# A helical minibinder against the toxin VapC, edit by edit

The target is ribonuclease VapC from Methylobacterium, the toxin half of a toxin–antitoxin pair. The binder is a helical minibinder of 72 residues. Every structure and outcome below is computed: the verdicts on binding reflect predicted interface quality, and no experiment stands behind them.

Target sequence: MSRIYCDTNILLPAFVKEAESLRIEAWLHDPAVQPVLSDLVVLEFSATLSRLVRERRAKVDEAREVVRVFTIWRQARGRPLTITRQMFALARIIVEDATLGVRGPDALHLALLQVTGLPFATFDARLARAAAGLGLTTMEPPPL

Starting design: MNQDVFDMFMRVARHVLPVAIANASLETGEKLARAIRSALRKAKDEGHKRQLRELLRATEKFLREARRAKGL

Backbone model:
Amino acid sequence: MSRIYCDTNILLPAFVKEAESLRIEAWLHDPAVQPVLSDLVVLEFSATLSRLVRERRAKVDEAREVVRVFTIWRQARGRPLTITRQMFALARIIVEDATLGVRGPDALHLALLQVTGLPFATFDARLARAAAGLGLTTMEPPPL
Amino acid sequence: MNQDVFDMFMRVARHVLPVAIANASLETGEKLARAIRSALRKAKDEGHKRQLRELLRATEKFLREARRAKGL
């Protein structure tokens, strides 16, 4: 079983009907894969649903139900990752590096990766570029 | 629940049940059943209700079998 750090951007296609949705669903549920899902991912997923509410594409109680079942899935399928003060301190250093051009949440993902050494799956090109700039291992889910 | 939100819910929920079964986890199955019942009480679309009821029936079947296997 391979532990792979997953950010919110790799998870969102499983919930949006696009060509990548089937590929991501198959990969996330492959018994050989154990997704590592930090609390930052849950926060970012909740923020995505909150945006749908502000855009009047969802009601608040509906969004809460999706977050509820996502949390159950994460607890049952994923491996949690505790965010430490060290990771926040590293994220500050990363965000202050203007050559990387990343925002706070992205810097925290990168700090988590630096501390854990986990391979990283994302569809966010800016985040992937910053990870490569830090010498971190990135990957794409395999094709169907 | 609009269709996009319902699709998100169902995609996640449908993957919880196989994980609960593989882990023989009553806790996960019970949490899933509660989430489905909550969504069902709020559902207005008859097609959505049908899909939620189908998943709930499968989840409840797992729970009955798992409890019986554990002597609960």

How does the starting design sit? Its first helix does most of the touching. Met8, Phe9, Val12 and Val16 of the binder lie against a largely greasy surface that includes the target's Phe15, Leu49, Leu52, Val66, Val69 and Trp73. Arg11 reaches a charged spot, pairing with the target's Glu25. The second helix adds a more polar edge, where Lys31, Ser38 and Lys42 meet the target's Gln75 and Glu65. This design is the first parent sequence; a variant replaces it only if it is predicted to bind better.

## 1. Leu32Glu, Ala35Val and Lys42Glu

All three residues sit on the binder's second helix. Leu32 grazes the target's Val69 and Ile72, Ala35 rests on Arg68, and Lys42 forms a salt bridge with Glu65. Is this trio of edits a neutral change as far as predicted binding goes?

No, it's detrimental, and by a large margin; the parent sequence stays. Val35 gains contact with Ile72, but Glu42 has no steady partner. Placing an acid near the target's Glu65 probably hurts, though the three edits can't be separated here.

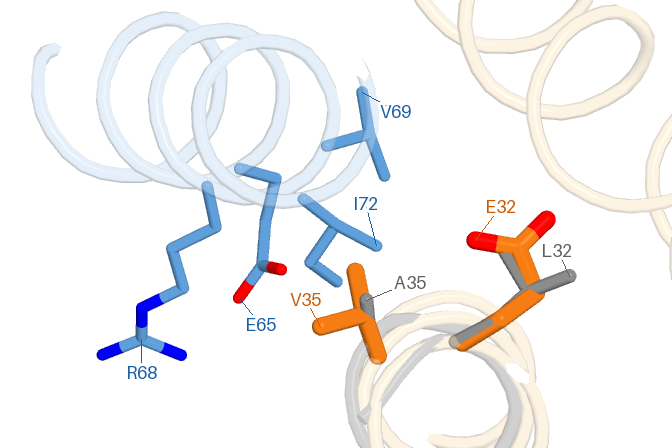
Close-up of Ala35Val and Leu32Glu, with the old side chains gray, the new ones orange and the target's Glu65, Arg68, Val69 and Ile72 blue. Only one of the repeated predictions is pictured each time, with dashes for its possible hydrogen bonds; the description keeps to bonds found in a majority of the models.

## 2. Val5Ile, Phe9Ala and Ala35Gly

On helix 1, Val5 packs against the target's Ala58 and Glu62, and Phe9 against Glu65, Val66 and Val69. On helix 2, Ala35 touches Arg68. Can you please tell me, is this variant predicted to be better, worse, or the same as the parent sequence for binding the target?

Much worse, so it is dropped. The model settles on no reliable placement, which leaves no new contacts to read. Swapping Phe9 for a small alanine likely gives up greasy surface, but the blame can't be assigned within the trio.

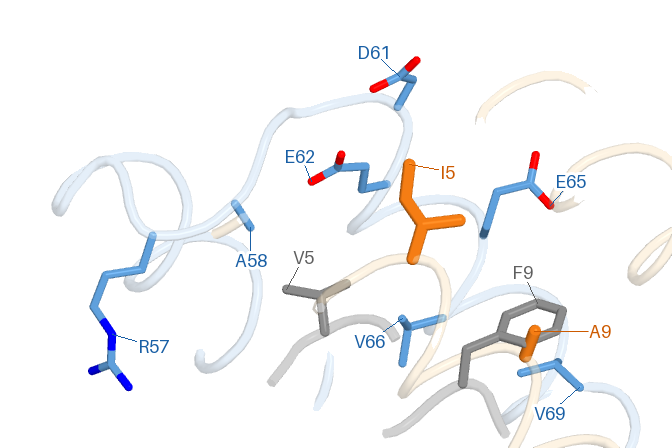
Close-up of Val5Ile and Phe9Ala, the variant laid onto the earlier design's pose, with target residues Arg57, Ala58, Asp61, Glu62, Glu65, Val66 and Val69.

## 3. Val5Thr, Arg11Ile and Ala35Leu

Val5 packs on the target's Ala58 and Glu62, and Ala35 on Arg68. Arg11 does more: it hydrogen-bonds to the backbone of Ala14, lies against Phe15 and forms a salt bridge with Glu25. If these edits were adopted together, would they be worth keeping for binding purposes?

No, predicted binding declines sharply with them, and the parent sequence stands. Leu35 does pick up Val69 and Ile72, but Ile11 touches only Pro13 and Thr5 only Glu62. An uncharged side chain can't replace the lost salt bridge, a likely part of the cost.

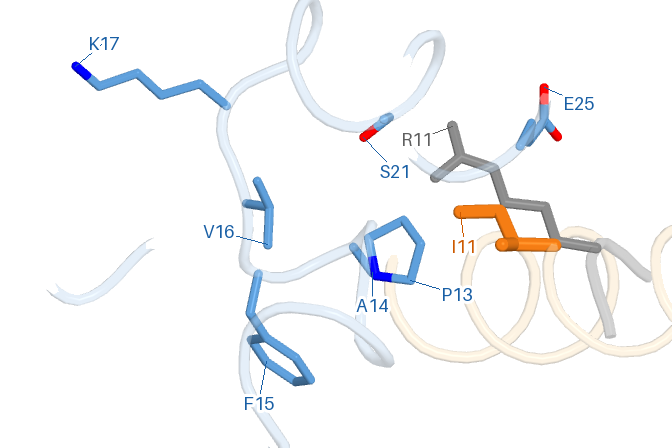
Close-up of Arg11Ile, with target residues Pro13, Ala14, Phe15, Val16, Lys17, Ser21 and Glu25.

## 4. Met1Leu, Phe9Tyr and Lys31Leu

Met1, in the loop before helix 1, contacts the target's Glu62, partly through a backbone hydrogen bond. Phe9 packs on Glu65, Val66 and Val69. Lys31, on helix 2, packs on Ile72 and hydrogen-bonds to Gln75. Assess whether this trio damages predicted binding to the target.

It does; binding suffers, and the variant is set aside. The whole pose shifts. Leu1 now meets Glu65, Tyr9 keeps only Val69, and Leu31 rests on Gln75. The narrower contact at position 9 may matter, but the edits arrive together.

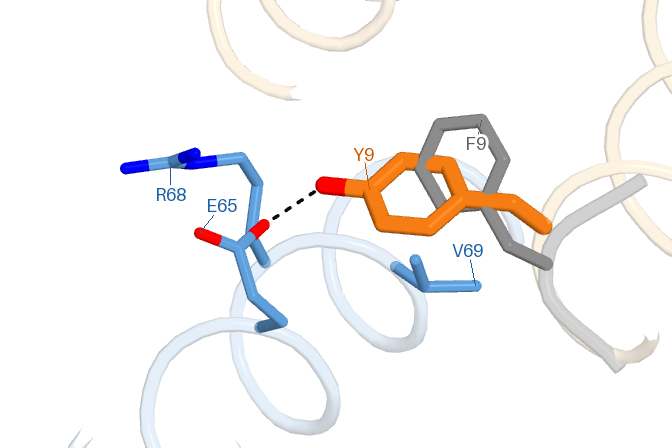
Close-up of Phe9Tyr, the old binder laid onto the new pose, with target residues Glu65, Arg68 and Val69.

## 5. Phe9Tyr

Here the tyrosine edit stands alone, replacing the phenylalanine that packs on the target's Glu65, Val66 and Val69. Is binding predicted to be lost with Phe9Tyr?

Yes, binding declines, and by a lot; Phe9 remains. Tyr9 gains a hydrogen bond to Glu65 but loses Val66, and the pose shifts again. The added hydroxyl is probably a poor fit for a greasy patch. Why this single edit fares worse than the previous trio is not clear from the contacts.

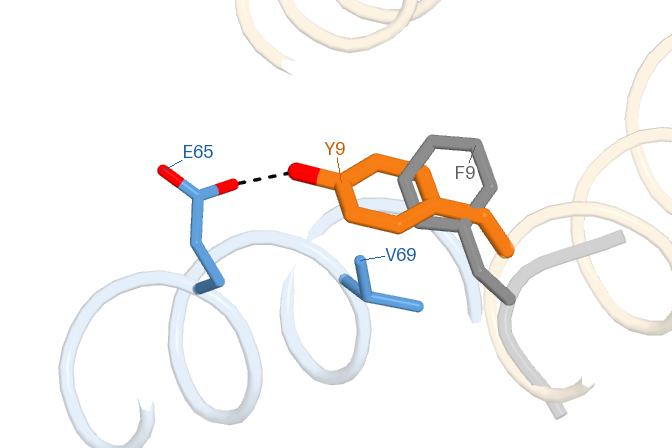
Close-up of Phe9Tyr, the old binder laid onto the new pose, with target residues Glu65 and Val69.

## 6. Ala13Gly, Val19Thr and Lys31Ser

Ala13 only brushes the target's Val69, Val19 packs on Ala76 and Arg77 toward the far end of helix 1, and Lys31 packs on Ile72 and hydrogen-bonds to Gln75. Would you be so kind as to tell me whether this variant is predicted to bind the target more tightly or more loosely than the parent sequence does?

Neither; it is expected to bind about as well, so the parent sequence is unchanged. Gly13 has no steady contact, Thr19 keeps Ala76 alone, and Ser31 makes only light contact. As the pose shifts, the binder's Asp4 gains a salt bridge with the target's Lys17, which may offset those losses.

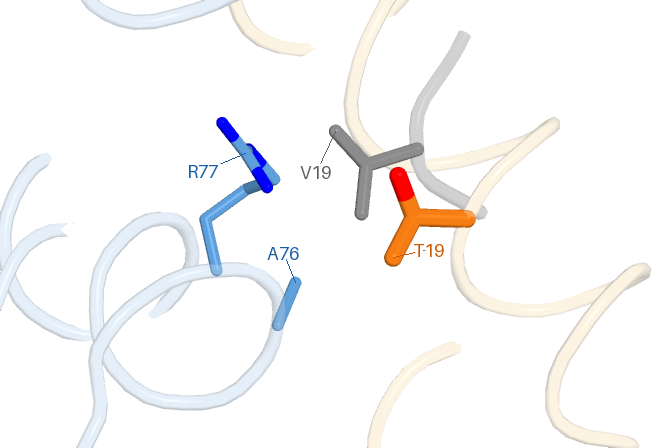
Close-up of Val19Thr, with target residues Ala76 and Arg77.

## 7. Val5Ile

Val5 lies against the target's Ala58 and Glu62 near the start of helix 1. Is Val5Ile, on its own, a neutral change as far as predicted binding goes?

Yes, neutral, and the parent sequence keeps its valine. Ile5 touches the same two residues. One extra carbon on an already greasy side chain seems to change little.

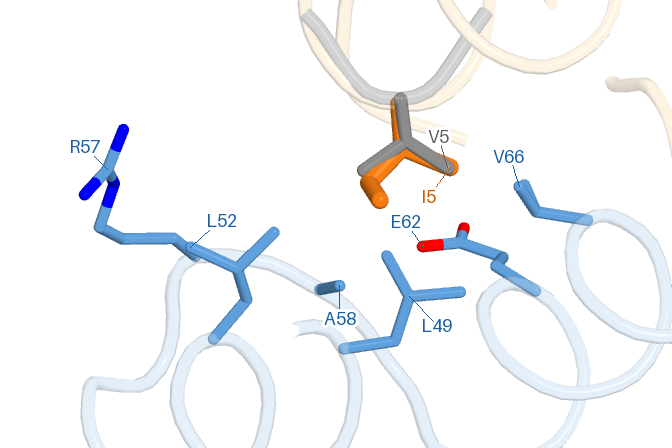
Close-up of Val5Ile, with target residues Leu49, Leu52, Arg57, Ala58, Glu62 and Val66.

## 8. Arg34Leu

Arg34, on helix 2, sits close to the target's Arg68, two positive charges side by side. Can you please tell me, is the Arg34Leu variant predicted to be better, worse, or the same as the parent sequence for binding the target?

The same, so it is not carried forward. Leu34 makes only slight contact with Arg68. Relief from the like charges is perhaps balanced by how little the leucine adds.

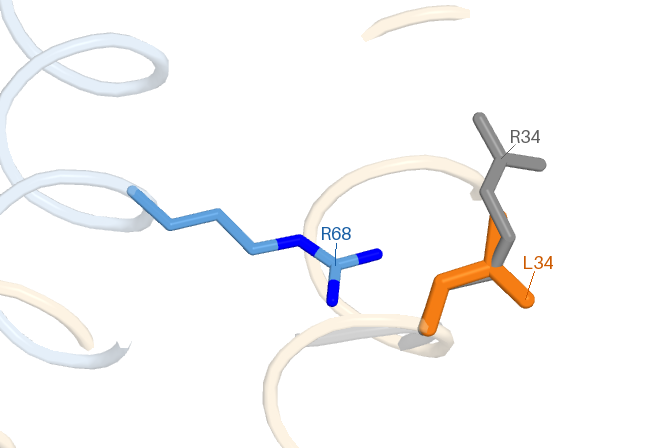
Close-up of Arg34Leu, with target residue Arg68.

## 9. Arg11Leu

Arg11 bonds to the backbone of the target's Ala14, packs on Phe15 and pairs with Glu25. If Arg11Leu were adopted alone, would it be worth keeping for binding purposes?

No, predicted binding declines steeply with it, and Arg11 stays. Leu11 packs on Pro13 and Glu25 but cannot answer the glutamate's charge. With no other edit present, the loss belongs to this position, most likely through the missing polar and charged contacts.

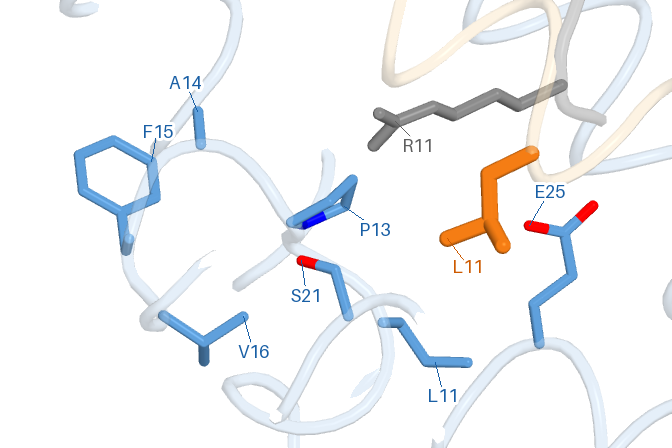
Close-up of Arg11Leu, with target residues Leu11, Pro13, Ala14, Phe15, Val16, Ser21 and Glu25.

## 10. Val5Arg, Arg11Gln and Val16Phe

Val5 packs on the target's Ala58 and Glu62, Arg11 holds Ala14, Phe15 and Glu25, and Val16 packs on Ile72 and Trp73. Assess whether changing all three damages predicted binding to the target.

It does; binding suffers badly, and the parent sequence holds. The model finds no trustworthy pose, so the new contacts are unknown. Glutamine is polar but uncharged, so it cannot keep the salt bridge with Glu25; how far the other two edits contribute stays open.

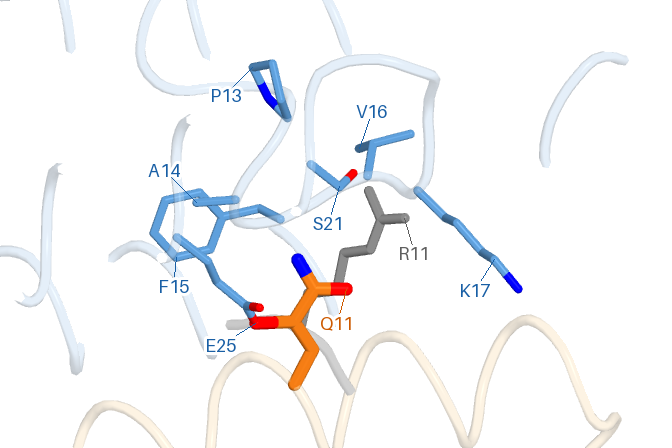
Close-up of Arg11Gln, with target residues Pro13, Ala14, Phe15, Val16, Lys17, Ser21 and Glu25.

## 11. Met8Thr

Met8 faces the target from helix 1, packing on Phe15, Leu49, Leu52 and Val66. Is binding predicted to be lost with Met8Thr?

Yes, binding declines plainly, and Met8 is retained. Thr8 still meets Val66 and finds Pro13 and Phe45, but lets go of Phe15 and both leucines. A shorter, more polar side chain probably covers this greasy pocket less well.

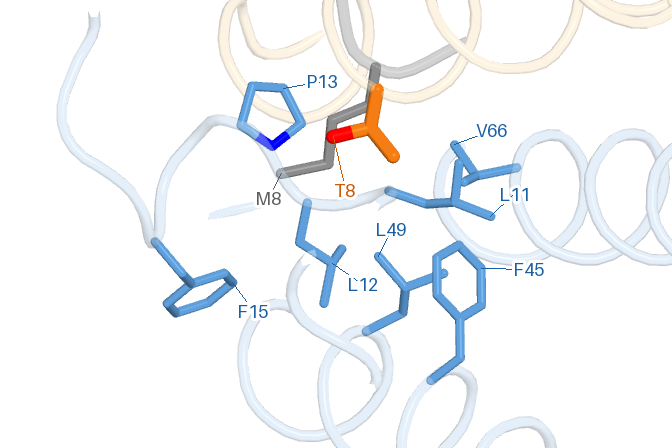
Close-up of Met8Thr, with target residues Leu11, Leu12, Pro13, Phe15, Phe45, Leu49 and Val66.

## 12. Asn2Val, Arg11Lys and Ala35Lys

Asn2 hydrogen-bonds to the backbone of the target's Arg57, Arg11 holds Ala14, Phe15 and Glu25, and Ala35 packs on Arg68. Would you be so kind as to tell me whether this variant is predicted to bind the target more tightly or more loosely than the parent sequence does?

Far more loosely, unfortunately, and it goes no further. No dependable pose emerges. Lys11 keeps the positive charge, so charge loss there is not the explanation; a lysine at 35 would bring a second positive charge toward Arg68, one possible problem among three edits.

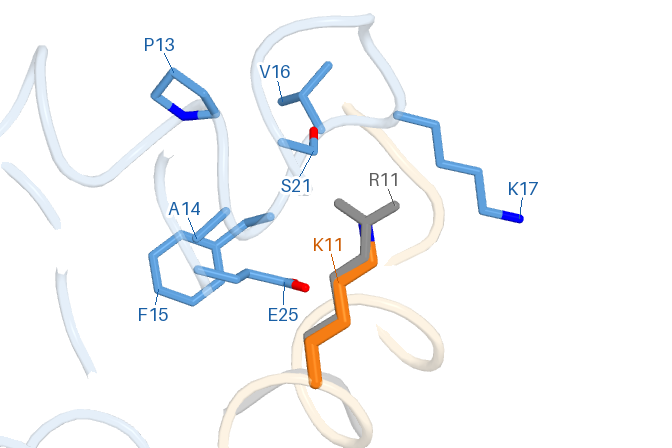
Close-up of Arg11Lys, the variant laid onto the earlier design's pose, with target residues Pro13, Ala14, Phe15, Val16, Lys17, Ser21 and Glu25.

## 13. Ala13Arg

Ala13 sits on helix 1 and only skims the target's Val69. Is Ala13Arg a neutral change as far as predicted binding goes?

No, it's strongly detrimental, and the alanine stays. The model no longer places the binder with any assurance. This is a single edit, so the position is clearly sensitive; a long, charged side chain is likely too bulky and too polar beside Val69.

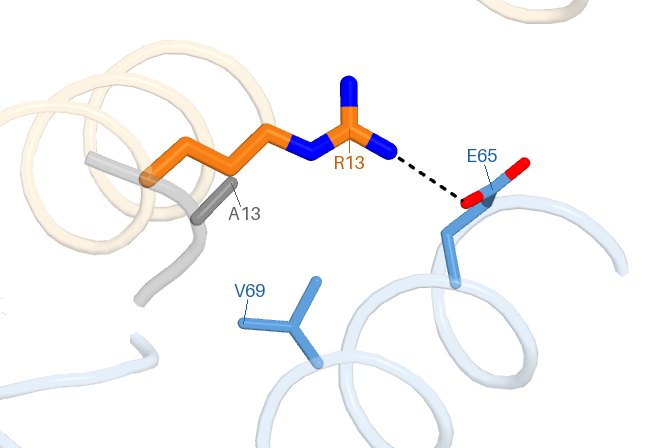
Close-up of Ala13Arg, with target residues Glu65 and Val69.

## 14. Val5Phe

Val5 packs on the target's Ala58 and Glu62. Can you please tell me, is the Val5Phe variant predicted to be better, worse, or the same as the parent sequence for binding the target?

Better, and it becomes the new parent sequence. Phe5 keeps both old contacts and adds Leu52, Val53, Arg56 and Ala63. The larger aromatic ring probably fills greasy space that valine leaves open. Nearby, the binder's Asp4 also gains a salt bridge with the target's Arg56.

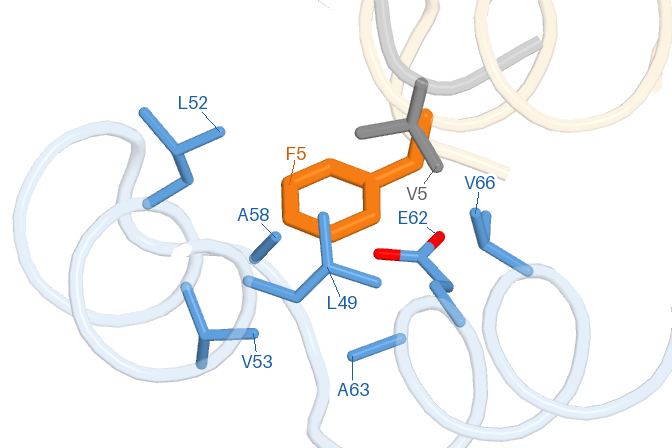
Close-up of Val5Phe, with target residues Leu49, Leu52, Val53, Ala58, Glu62, Ala63 and Val66.

## 15. Lys31Pro

Lys31, on helix 2, packs on the target's Ile72 and hydrogen-bonds to Gln75. If Lys31Pro were adopted on top of Phe5, would it be worth keeping for binding purposes?

Not especially; predicted binding barely changes, and the parent sequence keeps Lys31. Pro31 still packs on Ile72 but drops Gln75. That hydrogen bond is apparently worth little here.

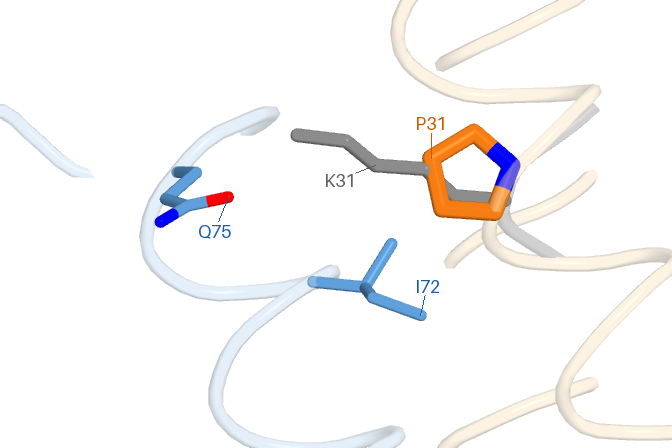
Close-up of Lys31Pro, with target residues Ile72 and Gln75.

## 16. Phe9Trp, Ser38His and Ala66Leu

Phe9 packs on the target's Glu65, Val66 and Val69. In the current parent sequence Ser38, on helix 2, hydrogen-bonds to Glu65 and Arg68, while Ala66, on helix 3, has no steady contact with the target. Assess whether this trio damages predicted binding to the target.

It doesn't; binding improves, and all three edits enter the parent sequence. Trp9 touches the same residues as Phe9, His38 keeps Glu65 only, and Leu66 still stands clear of the target. Lys42 even loses its salt bridge with Glu65. The contacts don't explain the gain, nor which edit earns it, though a larger aromatic ring suits the greasy patch.

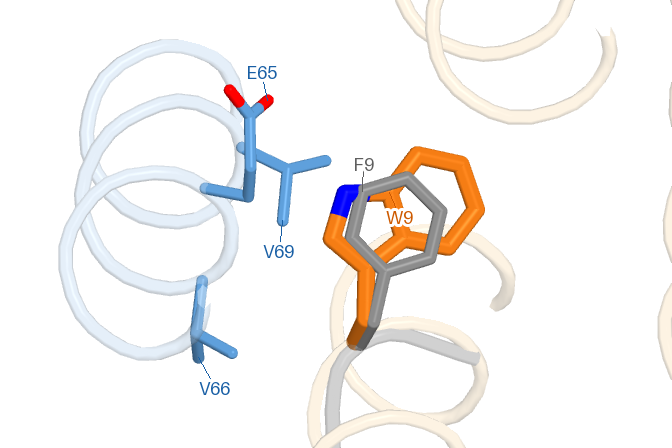
Close-up of Phe9Trp, with target residues Glu65, Val66 and Val69.

## 17. Ala13Gln, His15Leu and Asn23Lys

All three sit on helix 1. Ala13 skims the target's Val69, His15 packs on Phe15, Glu25 and His29, and Asn23 hydrogen-bonds to the backbone of Ala76. Is binding predicted to be lost with this variant?

Yes, binding declines heavily, and the parent sequence stands. Once more the pose is unreliable. A longer polar side chain at 13 is a plausible culprit, given the result with arginine there, but the other two edits may share the cost.

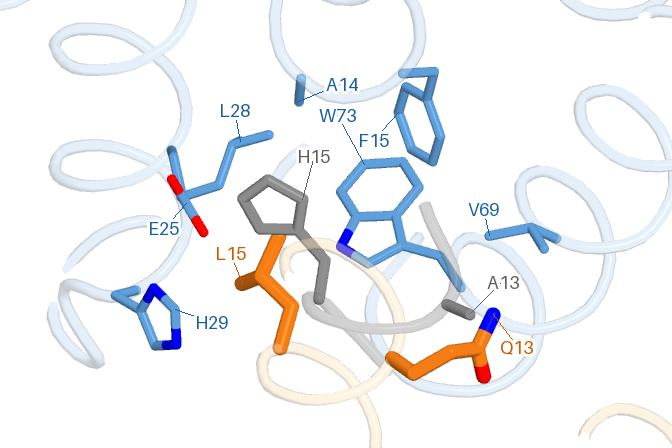
Close-up of His15Leu and Ala13Gln, with target residues Ala14, Phe15, Glu25, Leu28, His29, Val69 and Trp73.

## 18. Pro18Glu

Pro18, on helix 1, makes only passing contact with the target's His29. Would you be so kind as to tell me whether the Pro18Glu variant is predicted to bind the target more tightly or more loosely than the parent sequence does?

Neither; it is expected to bind about as well, and the proline stays. Glu18 has the same faint contact with His29. A residue so lightly engaged probably has little influence.

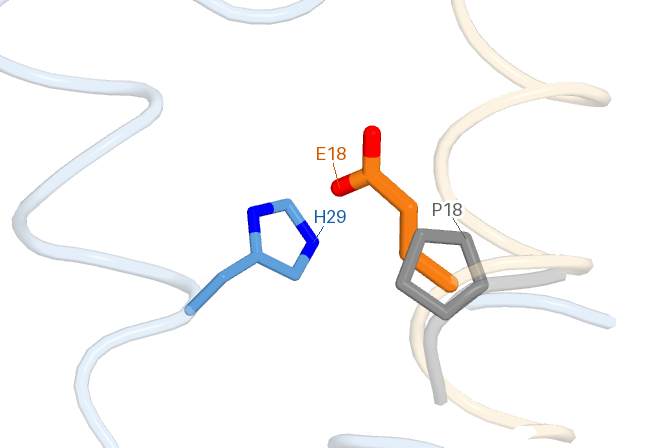
Close-up of Pro18Glu, with target residue His29.

## Which design comes out on top?

The best design carries Val5Phe, Phe9Trp, Ser38His and Ala66Leu, and is predicted to bind far better than the starting design.

Final design: MNQDFFDMWMRVARHVLPVAIANASLETGEKLARAIRHALRKAKDEGHKRQLRELLRATEKFLRELRRAKGL

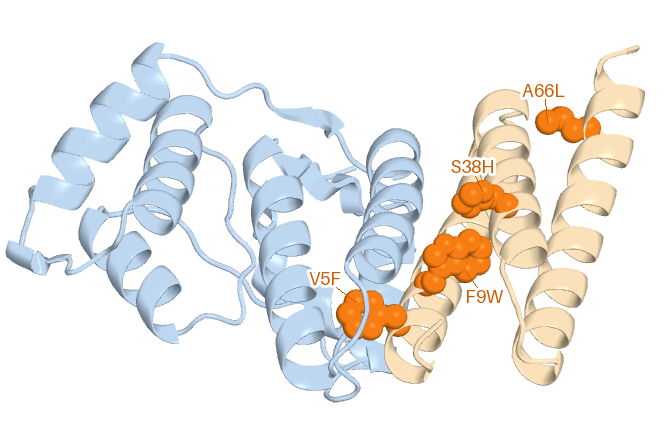
The whole final complex, target pale blue and binder pale orange, with the side chains that differ from the start as orange spheres.

## What does this target want from a binder?

The predictions favor a greasy, well-filled face on helix 1. Position 5 tolerates isoleucine and gains from phenylalanine, which reaches the target's Leu49, Leu52 and Val53. Position 8 wants a long, greasy side chain such as methionine; threonine falls short. Position 9 favors a ring without a hydroxyl: tyrosine alone is costly, while tryptophan appears only within a winning trio.

Position 11 calls for arginine, facing Glu25 and the backbone near Ala14. Leucine alone costs a great deal, and isoleucine, glutamine and lysine appear only in losing combinations, so even keeping the charge may not be enough. Position 13 should stay small: arginine alone is very damaging, whereas glycine passes in a neutral trio.

Helix 2 looks more forgiving in places. Positions 31 and 34 each accept a single swap at little cost, as does position 18 on helix 1. Position 35 is less certain, since every replacement there belongs to a losing group. Near the target's Glu65, a side chain that can hydrogen-bond, like Ser38 or His38, fits, and an acid at 42 is best avoided, though that edit was never tried alone.